Scientist: How does a binder cover a water-shy patch of aliphatic and aromatic side chains while satisfying the charges and exposed backbone around it? That is the problem at this site on a Nudix hydrolase domain-containing protein from Acinetobacter.

The target: MTKTLNLSPIVGVGVMVLDQSEHVLLGLRIKAGEEASWCFPGGKIEAGETFEQTAAREAFEETGLKLEIQNMKPFTVLIDQSSRIVNTTIGLSFKLQNNNLKQQIVVTEPDIFERWDWFSLSDLPTHLFPASEAMLRVWKQEQLHESWAAYPITL

The starting minibinder, 68 residues long: SRERYEFEGFEVTLQEFNALVALAQLIHFPPEYADRIQLSDRFREIVEILVDYLRNGGSPDEAYSRLR

The two are predicted to dock like this:
């Protein structure tokens, strides 16, 4: 069977932003043509960027949060194996140093994200964006769905 | 998934091989994470072979053609 063209893999990041109570920031993704789901801030890596740079840029673009790159902590490489095109997500965490930073959060892309909310890890929403769910499963040391592979990143 | 294949003398499932091909492409870009991703010795050796293969102008489809 012929695979769809030999393009570079799609490489993106997802940023698990935790507040001082270890609640996580998720956005309600409402992009047209897709079922609504809760998703971490994130997006595709751009040429010349590190994973941490991508995470900081995407968090700012999507939420208004200005997150310092040196505090970004990559923790996993996630690979979605559900299609013949391999999609890769780098999961990063970021612990807010001060909950006052939450006041920076705004909806910047209303056609894609309806709102941003904080969730306890013990009370997560039921319909999570697939890569965000995989990141949460790795973080919580839970079993991934069969179509995912995860590899830890050592700091 | 349950079916075992051989790549360069190593036994792998198709799901494992898919993941290793993606990791090989990822390690090439950006390279600073190559040593920070934890792999078993078997998987690291496979990834290193795949990185070298892709670096020499191979394609993902050609890597799959060597899976037996």
């Amino acid at each position: 069977m012929t695979k769809t063209l030999n393009l570079s893999p799609i490489v993106g990041v997802g940023v698990m932003v935790l507040d001082q109570s270890e609640h996580v920031l998720l956005g309600l993704r409402i992009k047209a043509g897709e079922e609504a789901s809760w998703c971490f801030p994130g997006g595709k890596i751009e040429a010349g960027e590190t994973f941490e740079q991508t995470a900081a840029r995407e968090a700012f673009e999507e939420t208004g949060l200005k997150l310092e790159i040196q505090n970004m902590k990559p923790f996993t490489v996630l690979i979605d194996q559900s299609s013949r095109i391999v999609n890769t997500t780098i999961g990063l965490s970021f612990k807010l140093q001060n909950n006052n930073l939450k006041q920076q959060i705004v909806v910047t892309e209303p056609d894609i994200f309806e709102r941003w909310d904080w969730f306890s890890l013990s009370d997560l929403p039921t319909h999570l964006f697939p890569a965000s769910e995989a990141m949460l499963r790795v973080w919580k040391q839970e079993q991934l769905h069969e179509s995912w592979a995860a590899y830890p990143i050592t700091l | 998934s349950r079916e075992r294949y051989e790549f360069e003398g190593f036994e792998v499932t198709l799901q494992e091989f898919n993941a290793l091909v993606a990791l090989a492409q990822l390690i090439h870009f950006p390279p600073e994470y190559a040593d920070r991703i934890q792999l078993s010795d078997r998987f690291r050796e496979i990834v290193e072979i795949l990185v070298d293969y892709l670096r020499n102008g191979g394609s993902p489809d050609e890597a799959y053609s060597r899976l037996r």

Colleague: The binder's first helix lies across the target's Val77, Ile79 and Tyr151. Its second helix reaches target Phe51 and Glu52, and the adjoining stretch pairs backbones with the target's tail. Every structure and effect here comes from prediction rather than measurement.

Scientist: Assume Leu23Ala and Pro60Val are introduced into the binder. Is binding predicted to drop?

Colleague: Yes, sharply, and no reliable pose emerges. Leu23 rests against target Val77, Ile79 and Tyr151, whereas Pro60 only grazes target Asn6. Lost hydrophobic bulk is the likelier cause, though the trial doesn't separate the replacements.

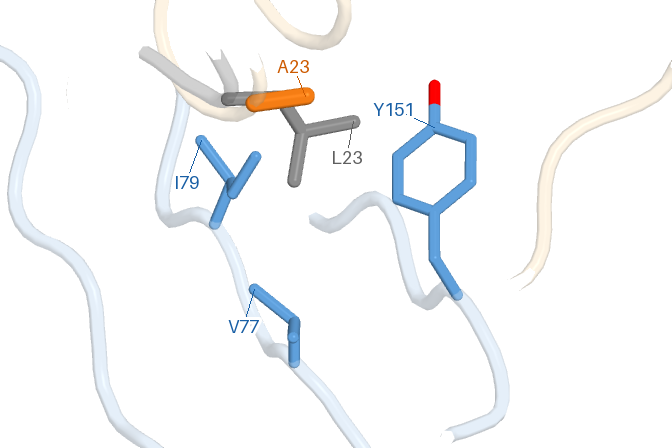
Leu23Ala overlaid on the earlier pose, with the old side chain gray, the new one orange, and target Val77, Ile79 and Tyr151 blue. In every panel, a dashed line is a polar contact in that particular model; the text follows the consensus of the predictions, so the two can differ.

Scientist: Relative to the starting design, is the Pro30Glu and Ser59Asp variant tighter or looser?

Colleague: Much tighter, by prediction, so it becomes the parent sequence for subsequent trials. Glu30 leans on target Phe51 as proline does, and position 59 has no stable contact either way. Binder Arg36 gains a backbone hydrogen bond to target Thr154. Removing proline may let the loop settle, but the contacts hardly explain so large a gain.

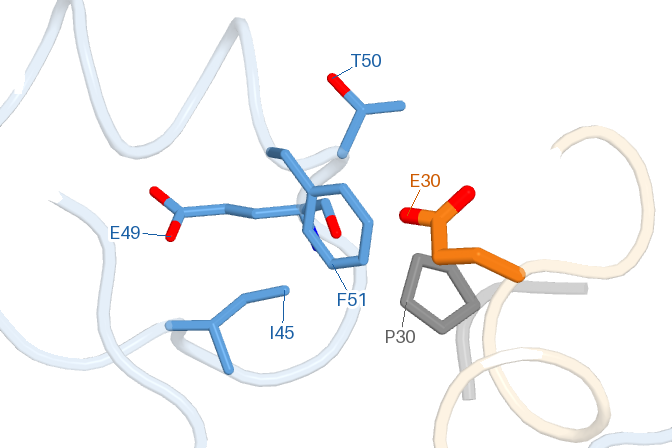
Pro30Glu beside target Ile45, Glu49, Thr50 and Phe51.

Scientist: With Gln25Glu and Phe29Thr, would you call the binder stronger or weaker?

Colleague: Far weaker, as modelled. Position 25 lets go of target Pro9, and position 29 of target Ile45. Binder Tyr33 also loses its hydrogen bond to target Glu52, although binder Ile37 picks up target Tyr151. A charge and a small polar group probably cover this nonpolar edge poorly.

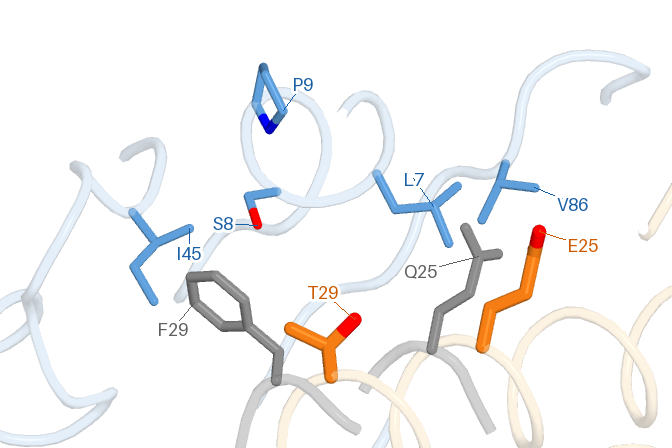
Gln25Glu and Phe29Thr near target Leu7, Pro9 and Ile45.

Scientist: True or false: the Arg36Lys and Gln38Glu variant binds about as well as the parent sequence?

Colleague: True, by prediction, and neither replacement is kept. Lys36 gives up target Ile153 and some hydrogen bonding, while Glu38 trades packing against target Thr154 for a hydrogen bond. Both preserve their backbone pairing with the target's tail, which may be why the changes are tolerated.

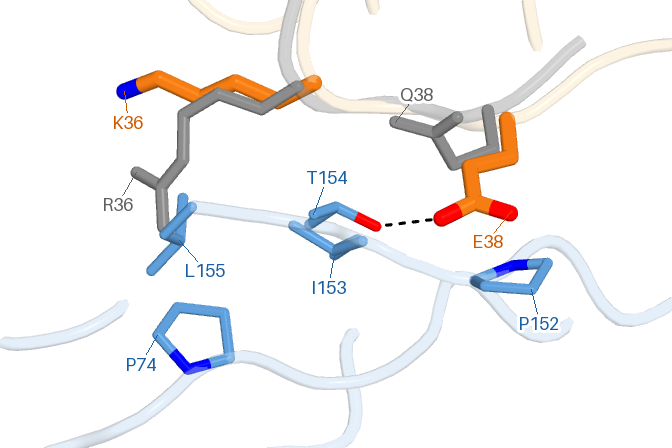
Arg36Lys and Gln38Glu along target Pro152, Ile153, Thr154 and Leu155.

Scientist: Could Asn18His with Ile37Lys weaken the interaction?

Colleague: Yes, the predicted loss is large, leaving the binder's placement uncertain. Asn18 hydrogen-bonds to target Gln81, and Ile37 sits against target Val77. Burying lysine's charge beside valine should be costly, but histidine may contribute too.

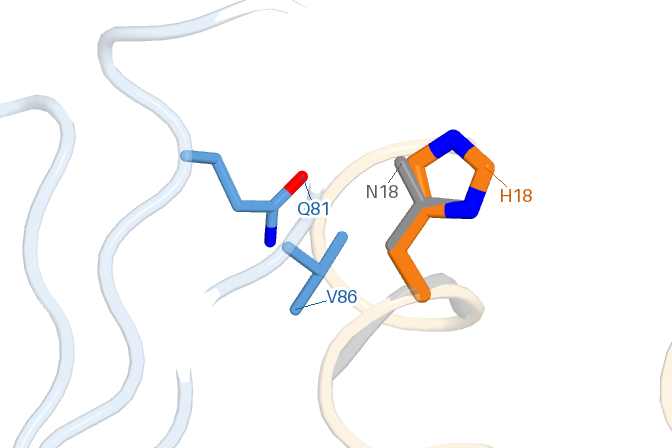
Asn18His overlaid on the earlier pose, with target Gln81 and Val86.

Scientist: Suppose we introduce Glu30Asp and Arg36Ala. Does predicted binding fall?

Colleague: Yes, steeply, with no dependable pose. Aspartate has less reach than glutamate toward target Phe51, and alanine lacks the long chain that arginine lays against target Ile153 and Leu155. Either shortening could be responsible.

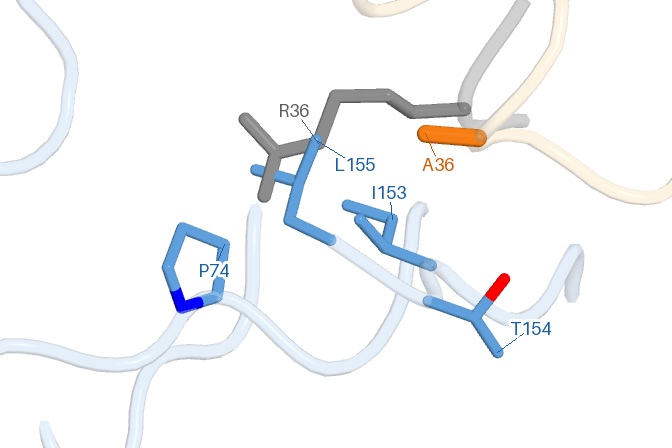
Arg36Ala near target Ile153, Thr154 and Leu155.

Scientist: Against the parent sequence, is Tyr33Phe with Arg36Trp tighter or looser?

Colleague: Much looser in the prediction, which cannot place it reliably. Phenylalanine lacks the hydroxyl that Tyr33 offers target Glu52, and tryptophan puts a rigid ring where flexible arginine follows the target's tail. Both are plausible liabilities.

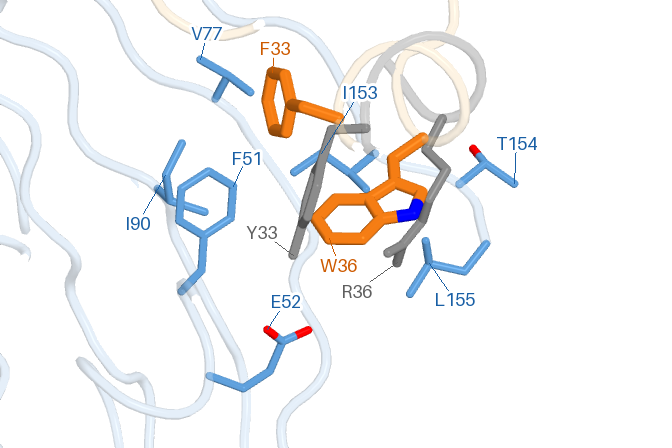
Tyr33Phe and Arg36Trp with target Phe51, Glu52, Ile153 and Leu155.

Scientist: Would Asn18Ile and Arg36Glu make a stronger or weaker binder?

Colleague: A far weaker one is predicted, again without a trustworthy pose. Isoleucine's side chain cannot take over asparagine's hydrogen bond to target Gln81. Glutamate shortens position 36 and reverses its charge, which may suit the target's tail poorly.

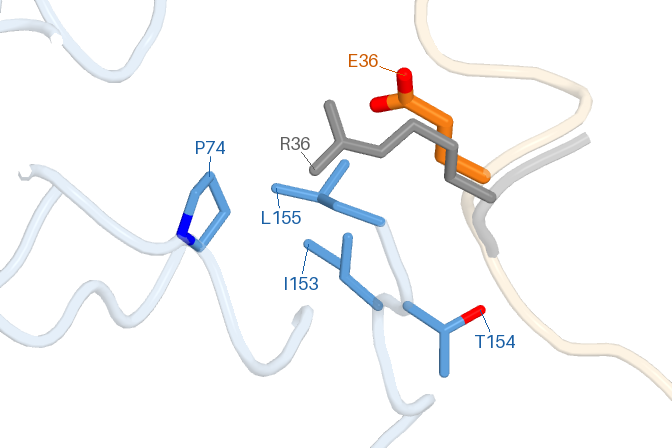
Arg36Glu beside target Pro74, Ile153 and Leu155.

Scientist: Here's a claim: Asn18Arg with Glu30Phe leaves binding about equal. True or false?

Colleague: False; predicted binding is far better, and this becomes the parent sequence. Arg18 keeps a hydrogen bond to target Gln81 and reaches the backbone of target Arg84. Phe30 covers target Ile45 as well as Phe51, a nonpolar surface that should welcome a ring. Nearby, binder Phe29 shifts from target Ile45 to Pro9, and binder Tyr33 gains a hydrogen bond to target Phe51's backbone. The credit can't be divided between the replacements.

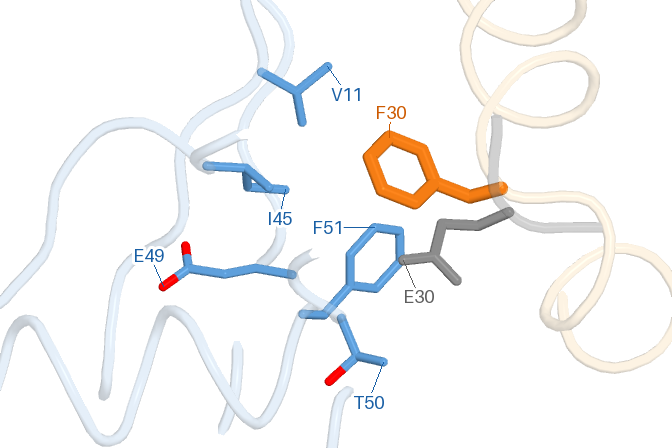
Glu30Phe among target Val11, Ile45 and Phe51.

Scientist: Might Leu23Arg and Asp59Thr weaken binding?

Colleague: Yes, severely, according to the prediction, and no convincing pose remains. Asp59 has no lasting target contact, but Leu23 nestles against target Val77 and Tyr151. Forcing a long, charged side chain there is the likelier problem.

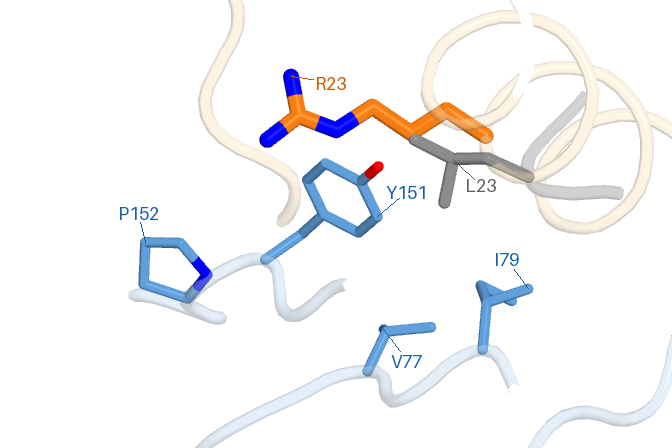
Leu23Arg with target Val77, Ile79 and Tyr151.

Scientist: Assume Leu23Ala comes with Phe30His. Is binding expected to drop?

Colleague: Yes, greatly, and the pose becomes uncertain. Alanine would leave space beside target Val77 and Tyr151, while histidine offers a more polar ring to target Ile45 and Phe51. Hydrophobic contact probably suffers at both places.

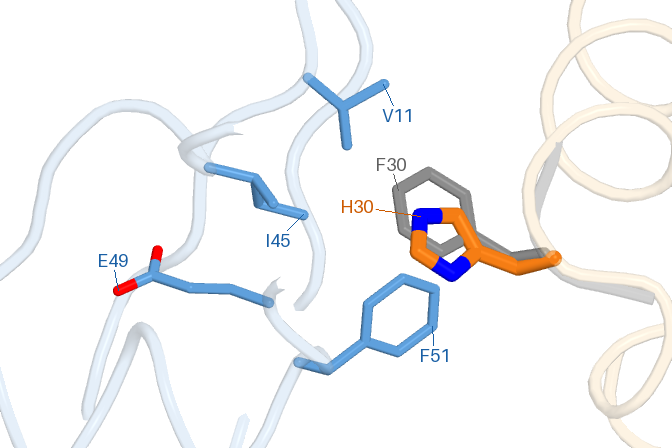
Phe30His overlaid on the earlier pose, near target Ile45 and Phe51.

Scientist: Is the Arg2Ser and Leu20Tyr variant tighter or looser than the parent sequence?

Colleague: Looser, as computed. Arg2 only brushes target Glu146, as Leu20 does target Tyr151, and neither new residue holds a contact. Binder Ala19 also loses touch with target Ile79, so the larger neighbour may nudge the helix.

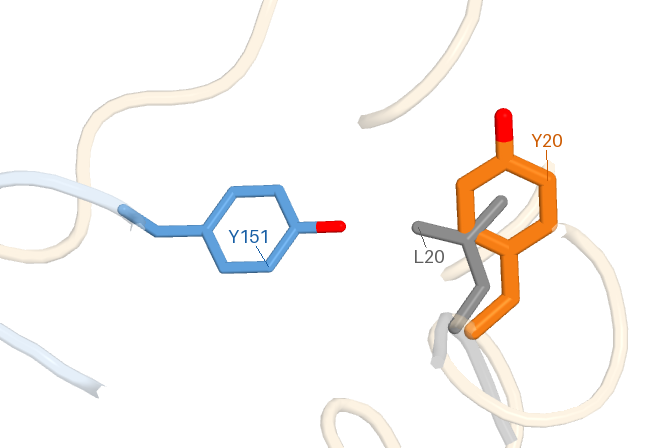
Leu20Tyr beside target Tyr151.

Scientist: If Leu39Trp and Pro60Phe were made, would binding be stronger or weaker?

Colleague: Much weaker, by prediction. Leu39 sits against target Tyr151, which tryptophan merely skims, and binder Gln38 loses its hydrogen bond to target Thr154. Position 60 has no stable target contact before or after. The bulky indole may disturb the loop, though replacing proline could also affect the fold.

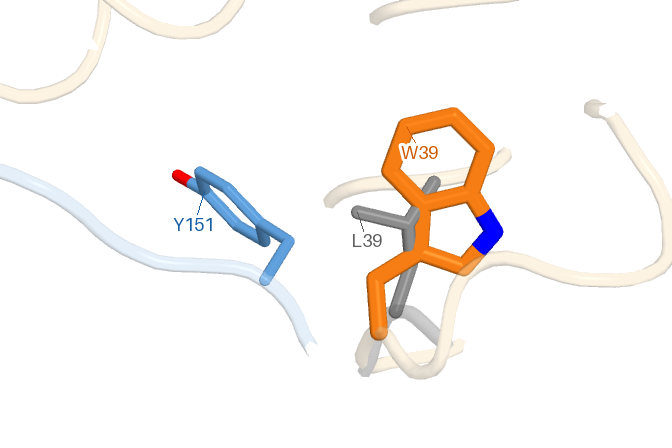
Leu39Trp next to target Tyr151.

Scientist: True or false: Arg2Tyr with Tyr33Glu roughly matches the parent sequence?

Colleague: False; it is predicted to bind far worse. Glu33 still touches target Phe51, but loses tyrosine's hydrogen bonds and puts a negative charge close to target Glu52. Binder Arg36 also loses part of its hold on the target's tail. Repulsion is a reasonable suspect, since position 2 gives up only a glancing contact.

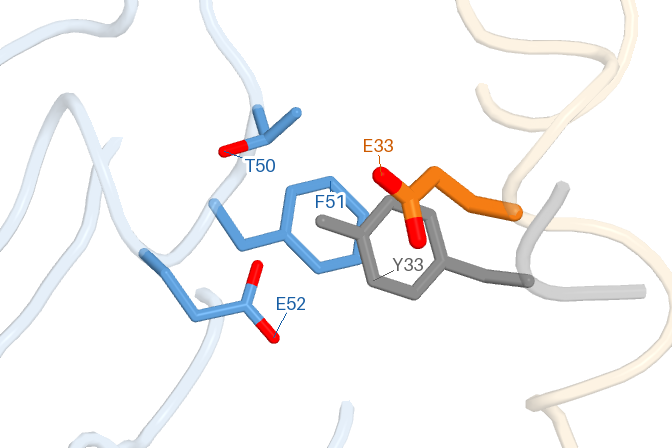
Tyr33Glu with target Thr50, Phe51 and Glu52.

Scientist: Could Arg2Asn and Arg36Thr weaken the interaction?

Colleague: Yes, weaker binding is predicted. In this parent sequence, Arg36 forms a salt bridge with target Glu52. Threonine keeps the backbone pairing with target Thr154 and contact with Leu155, but loses that bridge and target Ile153. Backbone pairing alone seems insufficient, although position 2 also loses its faint contact.

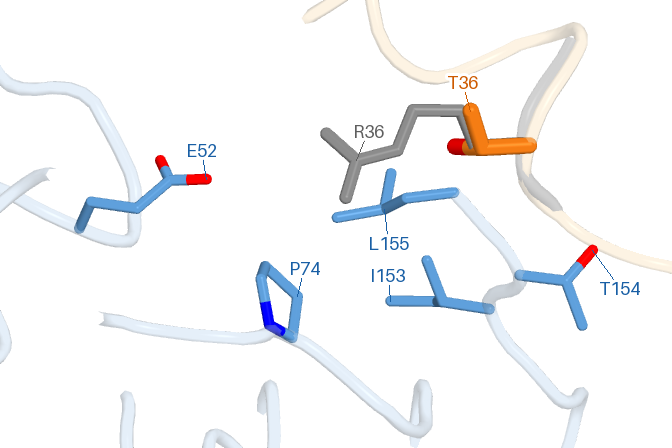
Arg36Thr near target Glu52, Ile153, Thr154 and Leu155.

Scientist: Suppose Phe30His and Tyr33Phe go in together. Is a drop predicted?

Colleague: Yes, a large one. His30 leaves target Phe51 and scarcely reaches Ile45. Phe33 stays against target Phe51 but cannot hydrogen-bond to its backbone or to Glu52. Binder Leu26 also pulls away from target Phe51, Val77 and Ile90. New hydrogen bonds from binder Arg18 apparently don't compensate.

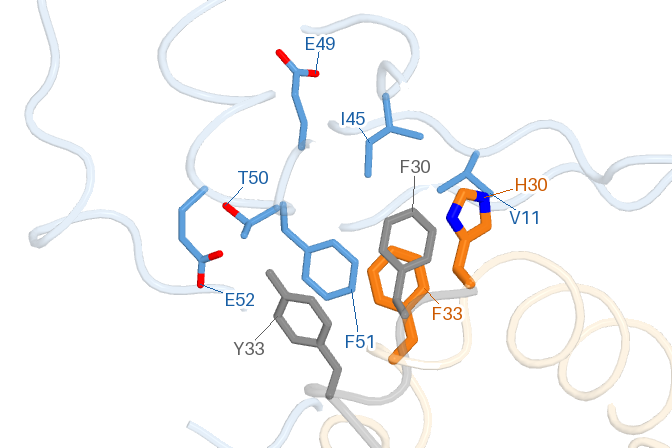
Phe30His and Tyr33Phe beside target Ile45, Phe51 and Glu52.

Scientist: Compared with the parent sequence, is Leu23Val with Leu26Val tighter or looser?

Colleague: Neither; predicted affinity is about level, so the parent sequence stays. Val23 keeps target Tyr151 and exchanges Val77 for Ile79. Leu26 fits against target Val11, Phe51, Val77 and Ile90, whereas Val26 makes only light contacts. Staying aliphatic may be enough, but the contacts don't explain why the lost packing costs so little.

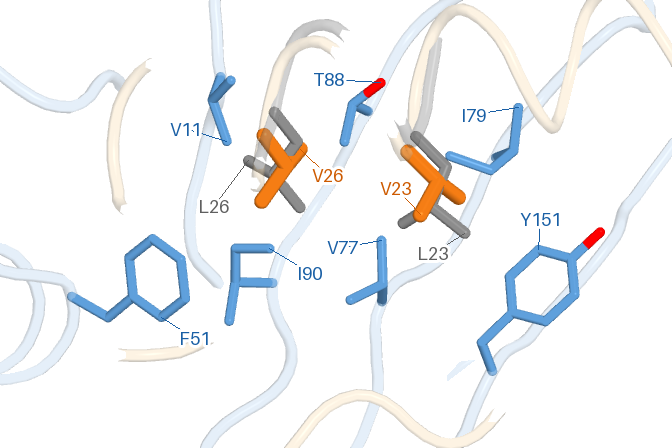
Leu23Val and Leu26Val among target Val11, Phe51, Val77, Ile79 and Tyr151.

Scientist: Would you call the Gln15Leu and Leu23Phe variant stronger or weaker?

Colleague: Far weaker, as modelled, with no credible pose. Leucine cannot reproduce Gln15's side-chain hydrogen bond to the backbone of target Glu146, and phenylalanine may crowd target Val77 and Tyr151. Either could account for it.

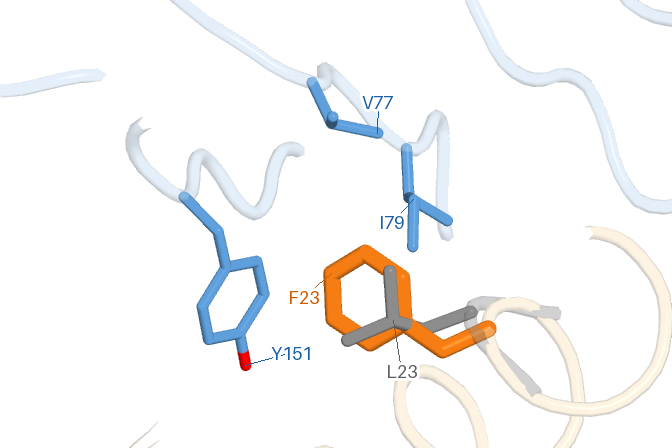
Leu23Phe against target Val77, Ile79 and Tyr151.

Scientist: Which design comes out best overall?

Colleague: The one carrying Asn18Arg, Pro30Phe and Ser59Asp, with position 30 changed by way of glutamate. It is predicted to bind far better than the starting design, with a confidently modelled interface.

Its sequence: SRERYEFEGFEVTLQEFRALVALAQLIHFFPEYADRIQLSDRFREIVEILVDYLRNGGDPDEAYSRLR

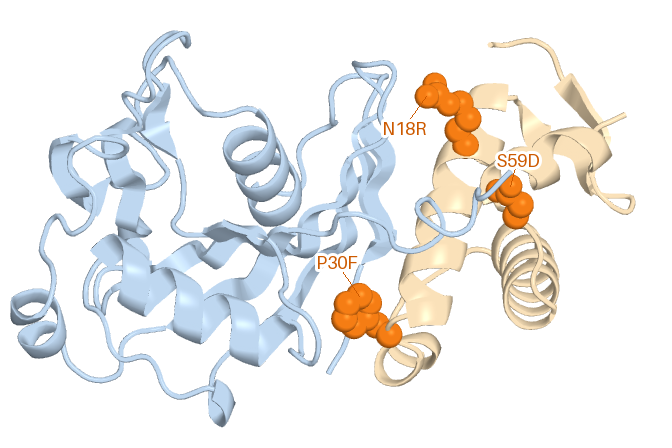
The whole final complex, with the target pale blue, the binder pale orange, and side chains that differ from the start as orange spheres.

Scientist: So what does this target want from a binder?

Colleague: The replacements come in pairs, so preferences at single positions are inferences. In the centre, the predictions favor medium aliphatic side chains, leucine or valine, at binder positions 23 and 26. Beside them, they favor phenylalanine at 29 against target Pro9 and at 30 over target Ile45 and Phe51. Binder Ile37 and Leu39 extend the nonpolar cover to target Val77 and Tyr151.

Around the rim, they favor arginine at 18 for hydrogen bonds to target Gln81 and Arg84, and tyrosine at 33, whose hydroxyl meets target Glu52. Position 36 does best long and positive, with its backbone and that of position 38 paired to the target's tail.

They argue against alanine, arginine or phenylalanine at 23, histidine at 30, a charge at 37 and extra bulk at 39. They also disfavor removing the hydroxyl at 33, or placing an acid at 33 or 36, close to the target's own Glu52.